# Designing a minibinder against a Desulfitobacterium sensory transduction regulator

Our target was a sensory transduction regulator from Desulfitobacterium.

The target sequence, possibly a single domain of the protein: MANHRRKIEEILDSEGWSYRKTERDIRLIASFGAHKWKMNLHCTDKGHVSCWAAYPWPVPENRRSSLLAGLNELNLQQQRGCFLFSPAHGKVLYRCGVQILDDYASYEAIRDLLLTGAALTEVNWNPVYRLIFGINEEAAHSRLTEEVNHGE

The starting minibinder: NDEEEDLLKNIKKRYADYLSSLDGEVLVNLVKYDEDSESGYVLALSIIYKGKEYPLRVSKEVYEELEDMGLGFDEIVFLMVRVLVEKILKEEQ

Backbone model:
């Protein structure tokens, strides 16, 4: 169990990730272009490793019900992991996991978990935004973008 | 204005992670116009970032269009924040 966590830290070091350790998890900041988001890794005593990513937008309370339906539709398209609403944080999260059973295979599995988690979070950036704020928000967003550009 | 300051506090708290995507300190100003204002505006939001002001003003016409789309006051303000942050990030690329 401490073995698994220490091995994860060695992988992060070799891949050049900046991270912080806590008693319970490993915390990272992922970035791609103009997008930044929090990620963390959690490892259980039995070698179950989960990767969590957090979208930065709080979900308006009146959007929660329709958001859950939309996340279900998005998740039906996913081969790995899932997009979740967290009531405790009021935000959409992505989660994926892997079970480490064999030490020589765990490096590739952890690296794949991190890279896939970051890639899926980034690829779904706009789709998740639209699920949170709805189709009316998409039209309103375009209208206000016109106002910003016109007011230059 | 205590109402505008409370609204700004709510915006900063609610969208802290999103505003922190900007690499540096930001100043956010919001003005809510009275119904009888001769300006023709309902709201004005600006973000000051790295010495540059990014303004967005919303006329009665535009505000009514947004309401017709189903947005309330809070949704409009938060969307204005998003649009300005997106413009700032786009200009940094």
């Amino acid at each position: 169990m401490a073995n698994h966590r220490r091995k994860i830290e060695e992988i992060l070091d070799s891949e050049g990730w900046s991270y912080r350790k806590t008693e319970r998890d490993i915390r990272l900041i992922a970035s791609f272009g103009a997008h930044k988001w929090k990620m963390n890794l959690h490892c259980t005593d039995k070698g179950h490793v989960s990767c969590w990513a957090a979208y930065p937008w709080p979900v308006p309370e009146n959007r929660r019900s329709s958001l859950l339906a939309g996340l279900n539709e998005l998740n039906l398209q996913q081969q790995r992991g899932c997009f979740l609403f967290s009531p405790a944080h009021g935000k959409v999260l992505y989660r994926c996991g892997v079970q480490i059973l064999d030490d020589y295979a765990s490096y590739e599995a952890i690296r794949d978990l991190l890279l896939t988690g970051a890639a899926l979070t980034e690829v779904n950036w706009n789709p998740v935004y639209r699920l949170i704020f709805g189709i009316n928000e998409e039209a309103a967003h375009s209208r206000l973008t016109e106002e910003v550009n016109h007011g230059e | 204005n205590d109402e505008e300051e409370d609204l700004l506090k709510n915006i900063k708290k609610r969208y802290a992670d999103y505003l922190s995507s900007l690499d540096g300190e930001v100043l956010v100003n919001l003005v809510k116009y009275d119904e009888d204002s001769e300006s023709g505006y309902v709201l004005a939001l600006s973000i000051i970032y790295k010495g540059k002001e990014y303004p967005l003003r919303v006329s009665k016409e535009v505000y009514e269009e947004l309401e017709d789309m189903g947005l309330g006051f809070d949704e409009i303000v938060f969307l204005m924040v998003r649009v300005l942050v997106e413009k700032i990030l786009k200009e940094e690329q």

Every structure and outcome I'll describe came from computation, and none was measured in an experiment.

## The binder's third helix

The first candidate carried two mutations in the binder's third helix, L79Y and M80I. Leu79 had rested against the target's Glu137, Ala140, His141 and Leu144, and Met80 also touched Leu144.

Built from the starting design, this variant was predicted to be the weaker binder, so the start remained our incumbent, the best design so far. The variant could not be placed reliably on the target. A tyrosine ring may have crowded the target's helix, or the branched isoleucine may have fitted poorly, but I couldn't separate the two.

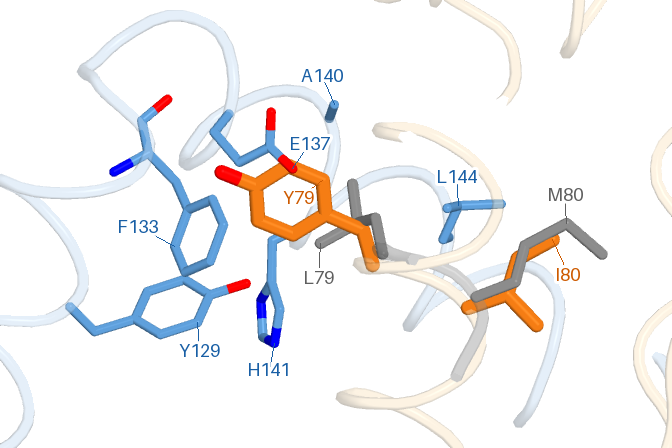
L79Y and M80I laid onto the earlier pose near target Glu137, Ala140, His141 and Leu144, with old side chains gray, new ones orange and target residues blue. Dashes in these pictures mark polar contacts in a single prediction; the text follows the consensus of the predictions, so the two can differ.

Next came E91A, farther along that helix, where the binder's Glu91 sat near another negative charge, the target's Glu152.

My read of the prediction: probably no real difference in affinity, and the incumbent stayed. The modelled pose was uncertain. Removing a repulsion can help, but perhaps this one, near the ends of both chains, had cost little.

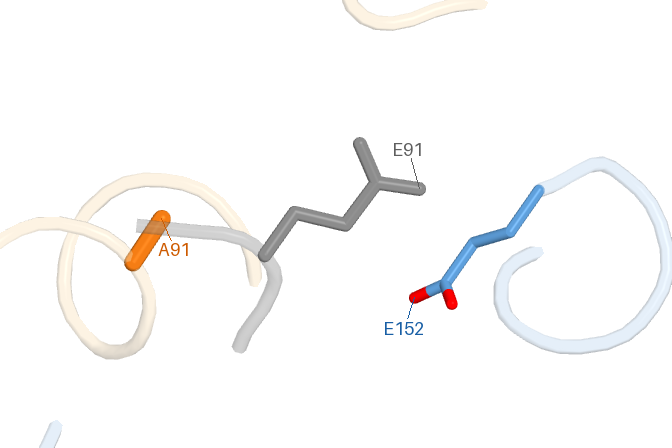
E91A beside the target's Glu152.

The mutation M80H changed only the binder's Met80, the side chain lying against target Leu144.

Here the predicted call was reduced binding, and methionine was kept. No dependable pose emerged, so I can only infer that a polar, rigid histidine ring suited the greasy leucine less well than a flexible methionine did.

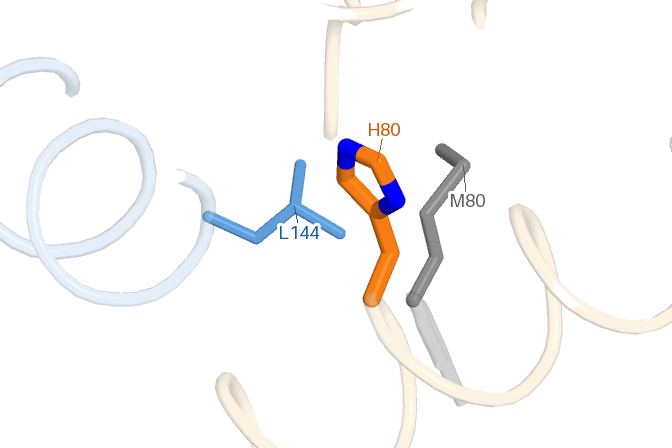
M80H laid onto the earlier pose, with the target's Leu144.

## Around the target's Pro58 and Ala140

Over in the binder's first helix, Y15N replaced a tyrosine that leaned on Pro58, in a target loop.

Versus the incumbent, this candidate was predicted to bind about equally well, and it wasn't adopted. Asn15 found no lasting partner on the target, and the binder shifted position. Aromatic rings often pair well with proline, but this pairing seemed dispensable, or else the shift made up for it.

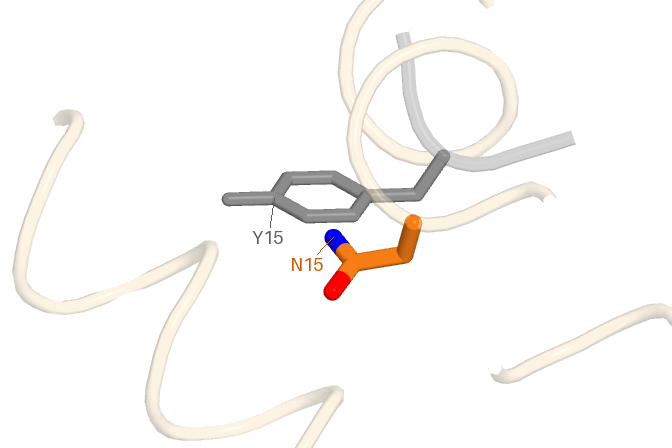
Y15N with the old binder laid onto the new pose and no target residue near enough to draw.

Then came L66K with L71M. Leu66, in the binder's second helix, touched the target's Ala140 and Leu144, while Leu71, in the following loop, also reached Ala140.

Made from the incumbent, the pair was computed to be the weaker binder and was dropped. There was no trustworthy pose to inspect. I suspected the cost of pressing a charged lysine against nonpolar side chains, though this candidate alone couldn't rule out the methionine.

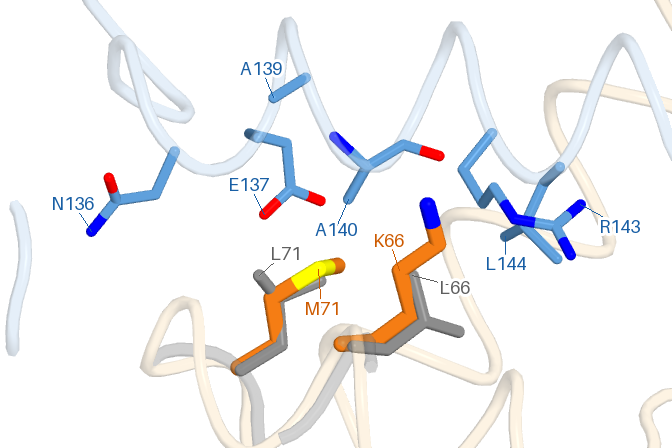
L66K and L71M laid onto the earlier pose, near target residues including Ala140, Arg143 and Leu144.

Another candidate combined R14V and R82W. The binder's Arg14, in the first helix, only grazed target Pro58, and its Arg82, in the third, lay against target Tyr129 and His141.

I read this one as probably no real change in predicted affinity, so both arginines stayed. In a shifted pose, Val14 settled against Pro58, and Trp82 met the target's Trp125 in place of the arginine's partners. It may simply have been an even trade.

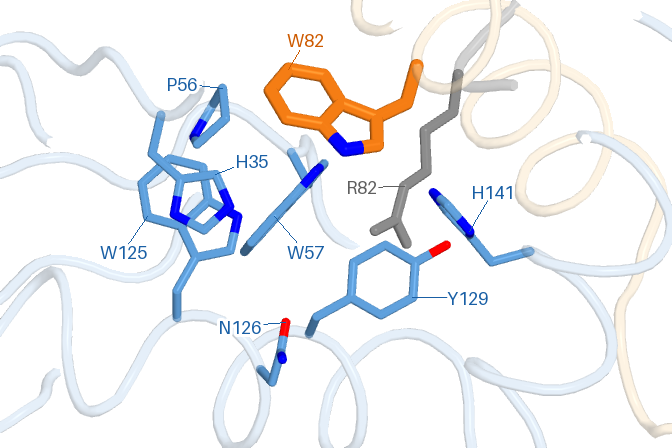
R82W among target residues including Trp125, Tyr129 and His141.

## The target's stretch from Gly33 to Lys38

With S21I we were again in the binder's first helix, where Ser21 just brushed Lys36 on a target strand.

The predicted call was enhanced binding, and this candidate became the incumbent. Ile21 lay against Lys36 and made a backbone hydrogen bond with it, while the binder's neighbouring Ser20 gained a hydrogen bond to target Lys38. Remember that lysine has a long hydrocarbon stem beneath its charge. Isoleucine probably used that surface, steadying this stretch enough for the hydrogen bonds to form.

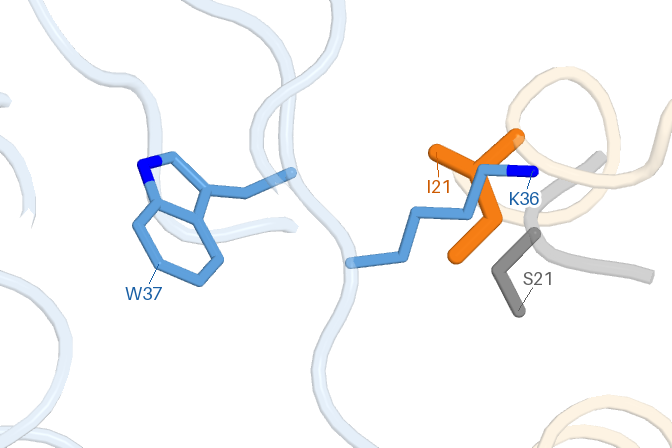
S21I with the target's Lys36 and Trp37.

At the binder's tail, Q93A removed a glutamine that hydrogen-bonded to the backbone of target Gly33.

Against the incumbent, now carrying Ile21, it was modelled as an about equally good binder, and Gln93 remained. Ala93 held no consistent contact, and the binder's Asp17 lost its packing against target Lys91. An exposed hydrogen bond at a chain end competes with water, which may be why it mattered so little.

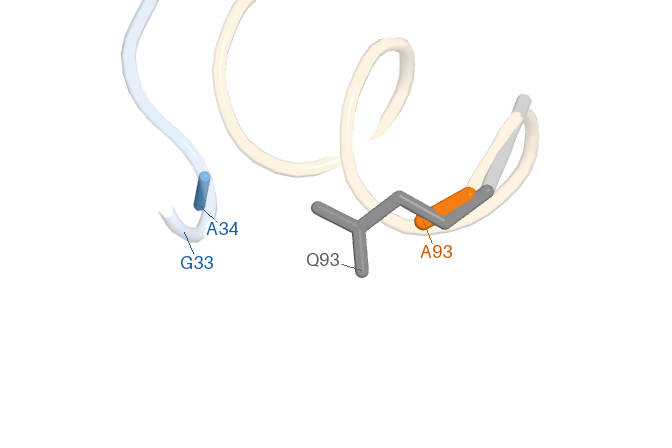
Q93A with the target's Gly33 and Ala34.

## The target's helical face at Ala140 and Leu144

The mutations D17E and L79F arrived together. In the binder's first helix, Asp17 formed salt bridges with target Lys38 and Lys91 and also packed against the latter. The binder's Leu79 covered Ala140, His141 and Leu144.

This variant of the incumbent was predicted to be a far weaker binder and was discarded. It gave no reliable pose. The longer glutamate might have misaligned the salt bridges, or phenylalanine might have been too bulky. An aromatic ring at position 79 had now accompanied two losses, but each time with a second mutation.

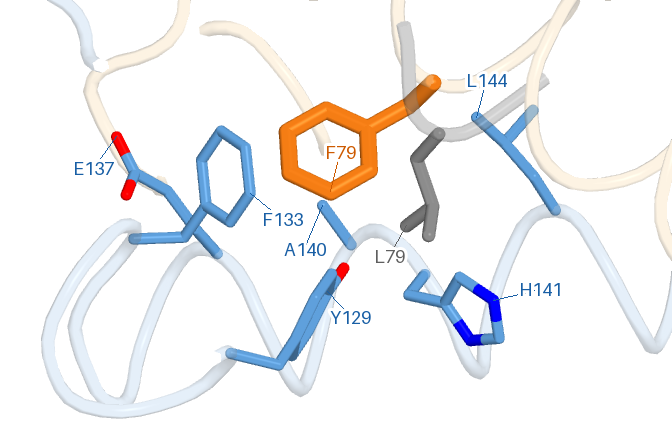
L79F among target residues including Phe133, Ala140, His141 and Leu144.

Then L66K appeared alone, replacing the binder leucine that touched target Ala140 and Leu144.

My read of the computation: probably a large loss in affinity, so Leu66 stayed. Again the binder couldn't be placed with confidence, but this time the lysine was the only change. Burying its charge on a nonpolar patch, near the target's positive Arg143, was a plausible cause.

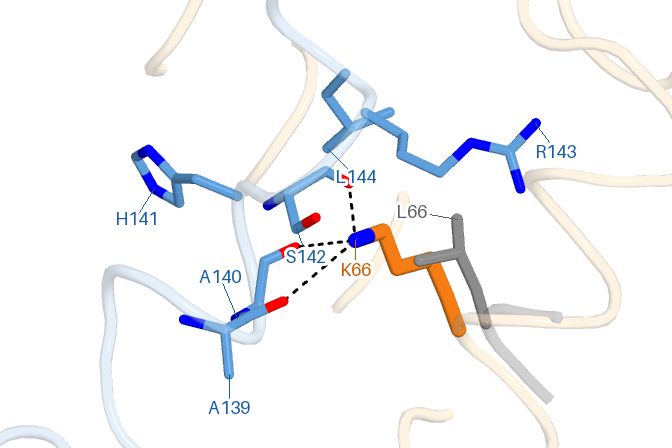
L66K beside target residues including Ala140, Arg143 and Leu144.

With L79S, a small polar residue replaced the binder leucine that spanned target Ala140, His141 and Leu144.

The prediction was essentially no effect on binding, and the incumbent kept its leucine. Ser79 hydrogen-bonded to target Glu137. The binder also gained a backbone hydrogen bond from Met69 to Asn136 and a hydrogen bond from Arg82 to Tyr129, while its Leu71 lost touch with Ile135. Polar contacts may have repaid the lost packing, suggesting that this site accepted a smaller residue more readily than a larger one.

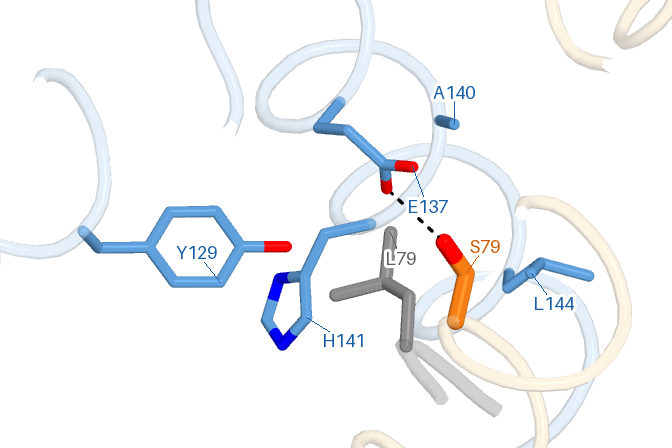
L79S with the target's Tyr129, Glu137, Ala140, His141 and Leu144.

## Around the target's Phe133

The next candidate joined M69L, in the binder's second helix, with F78A, in its third. Met69 had touched target Ala139 and Ala140, and Phe78 had reached Trp57, Pro58 and Phe133.

Versus the incumbent, this was predicted to be the stronger binder, and both mutations were carried forward. Leu69 kept the alanine contacts and added packing and a backbone hydrogen bond with target Asn136. Ala78 retained only Phe133, but the binder's Tyr18 now met Trp57, and its Leu79 met Tyr129. Removing the ring may have let the neighbours settle in, although neither mutation could claim the credit alone.

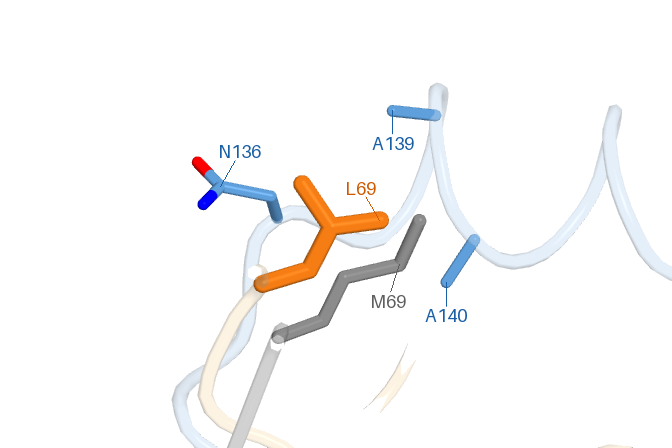
M69L with the target's Asn136, Ala139 and Ala140.

The mutation A78V then enlarged that new binder alanine, which sat against target Phe133.

Built on the updated incumbent, the variant was computed to bind far more weakly, so alanine stayed. Val78 had no stable target contact, and the pose moved. The binder gained contacts through Leu69, Met80 and Glu86, but its Tyr15 left Pro58, and its Asp17 lost the salt bridges to Lys38 and Lys91. Size alone couldn't explain this, since phenylalanine had been accommodated here. Valine branches right beside the backbone, which may have disturbed the helix or how it sat.

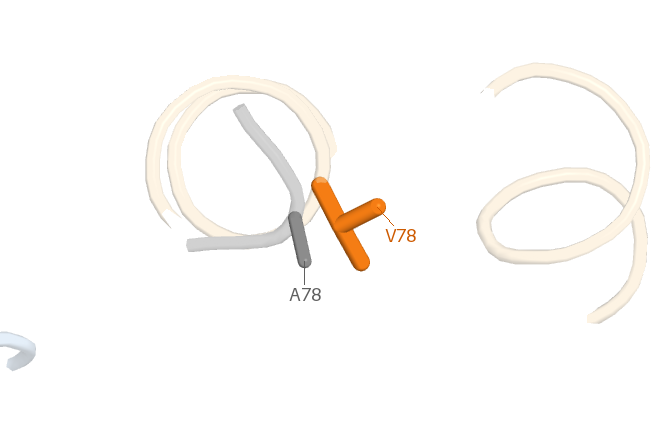
A78V with the old binder laid onto the new pose and no target residue close enough to show.

## The target's charges at Glu147 and Lys38

Now take L56H with V62E. The binder's Leu56, on its third strand, touched target Glu147 and Val148, and Val62, in its second helix, lay against Arg143 and Glu147.

My read was a probable loss in predicted affinity, and neither mutation was kept. His56 still packed, against Leu144 and Val148, but Glu62 brought a negative charge close to Glu147. Elsewhere, the binder's Arg82 and Lys87 gained contacts, while its Leu69 lost Ala139 and its Glu75 and Ala78 lost Phe133. Repulsion was a reasonable suspect, though the histidine may have contributed.

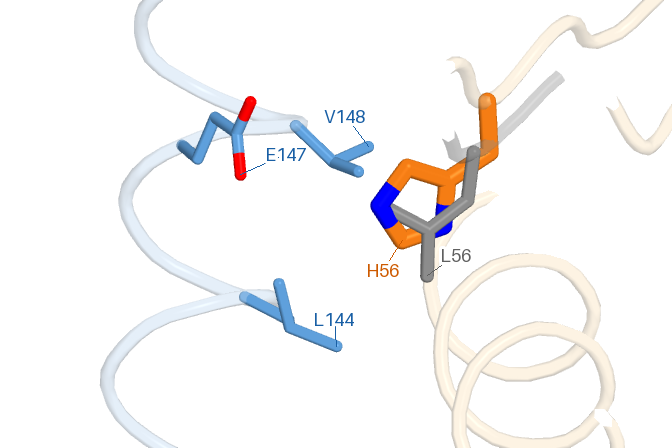
L56H with the target's Leu144, Glu147 and Val148.

Back in the binder's first helix, S20D replaced the serine that hydrogen-bonded to target Lys38.

The predicted call was greatly enhanced binding, making this the incumbent. Asp20 formed a salt bridge with Lys38, which the binder's Asp17 gave up while keeping Lys91. The binder's Glu75 also moved from Phe133 to Ile135, and its Met80 regained Leu144. Giving each lysine its own acidic partner was probably better than sharing an aspartate between them.

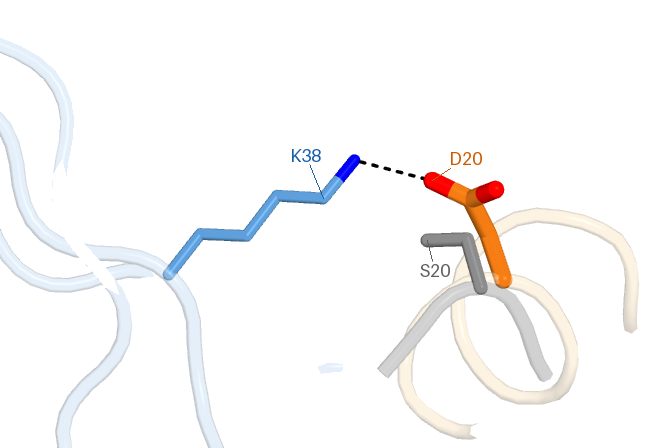
S20D with the target's Lys38.

## The interface as a whole

That candidate was the best overall. It carried S20D, S21I, M69L and F78A, and was predicted to bind far better than the start, with a confidently modelled interface.

Its sequence: NDEEEDLLKNIKKRYADYLDILDGEVLVNLVKYDEDSESGYVLALSIIYKGKEYPLRVSKEVYEELEDLGLGFDEIVALMVRVLVEKILKEEQ

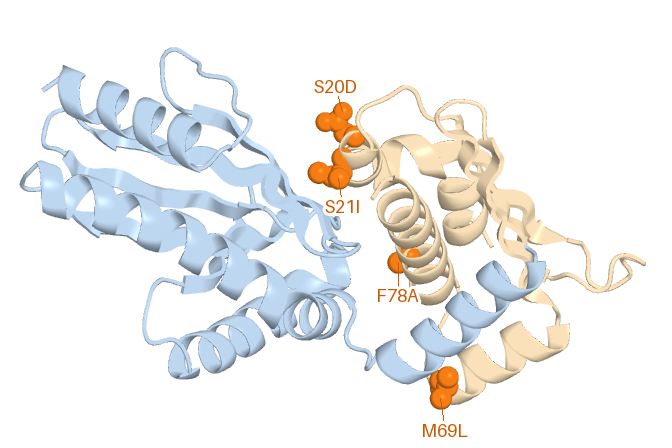
The whole final complex, with the target pale blue, the binder pale orange and the side chains changed by S20D, S21I, M69L and F78A as orange spheres.

So what did this target want? The predictions favored a nonpolar surface against its Ala140, Leu144 and Val148, supplied by the binder's Leu56, Leu66, Leu69, Leu79, Met80 and Val83, with the clearest evidence at positions 66 and 80. At the target's strands, they favored a hydrophobic binder residue at 21 against Lys36, and an aspartate at 20 for Lys38, with Asp17 left to pair with Lys91. Leucine at 69 and alanine at 78 were favored as a pair.

They argued against lysine at binder position 66, histidine at 80 and valine at 78. Less certainly, because those mutations had company, they also disfavored aromatic rings at 79 and an acid at 62 beside the target's Glu147. Overall, the predictions favored a binder that kept the target's nonpolar face covered without crowding it and gave the nearby lysines partners of their own.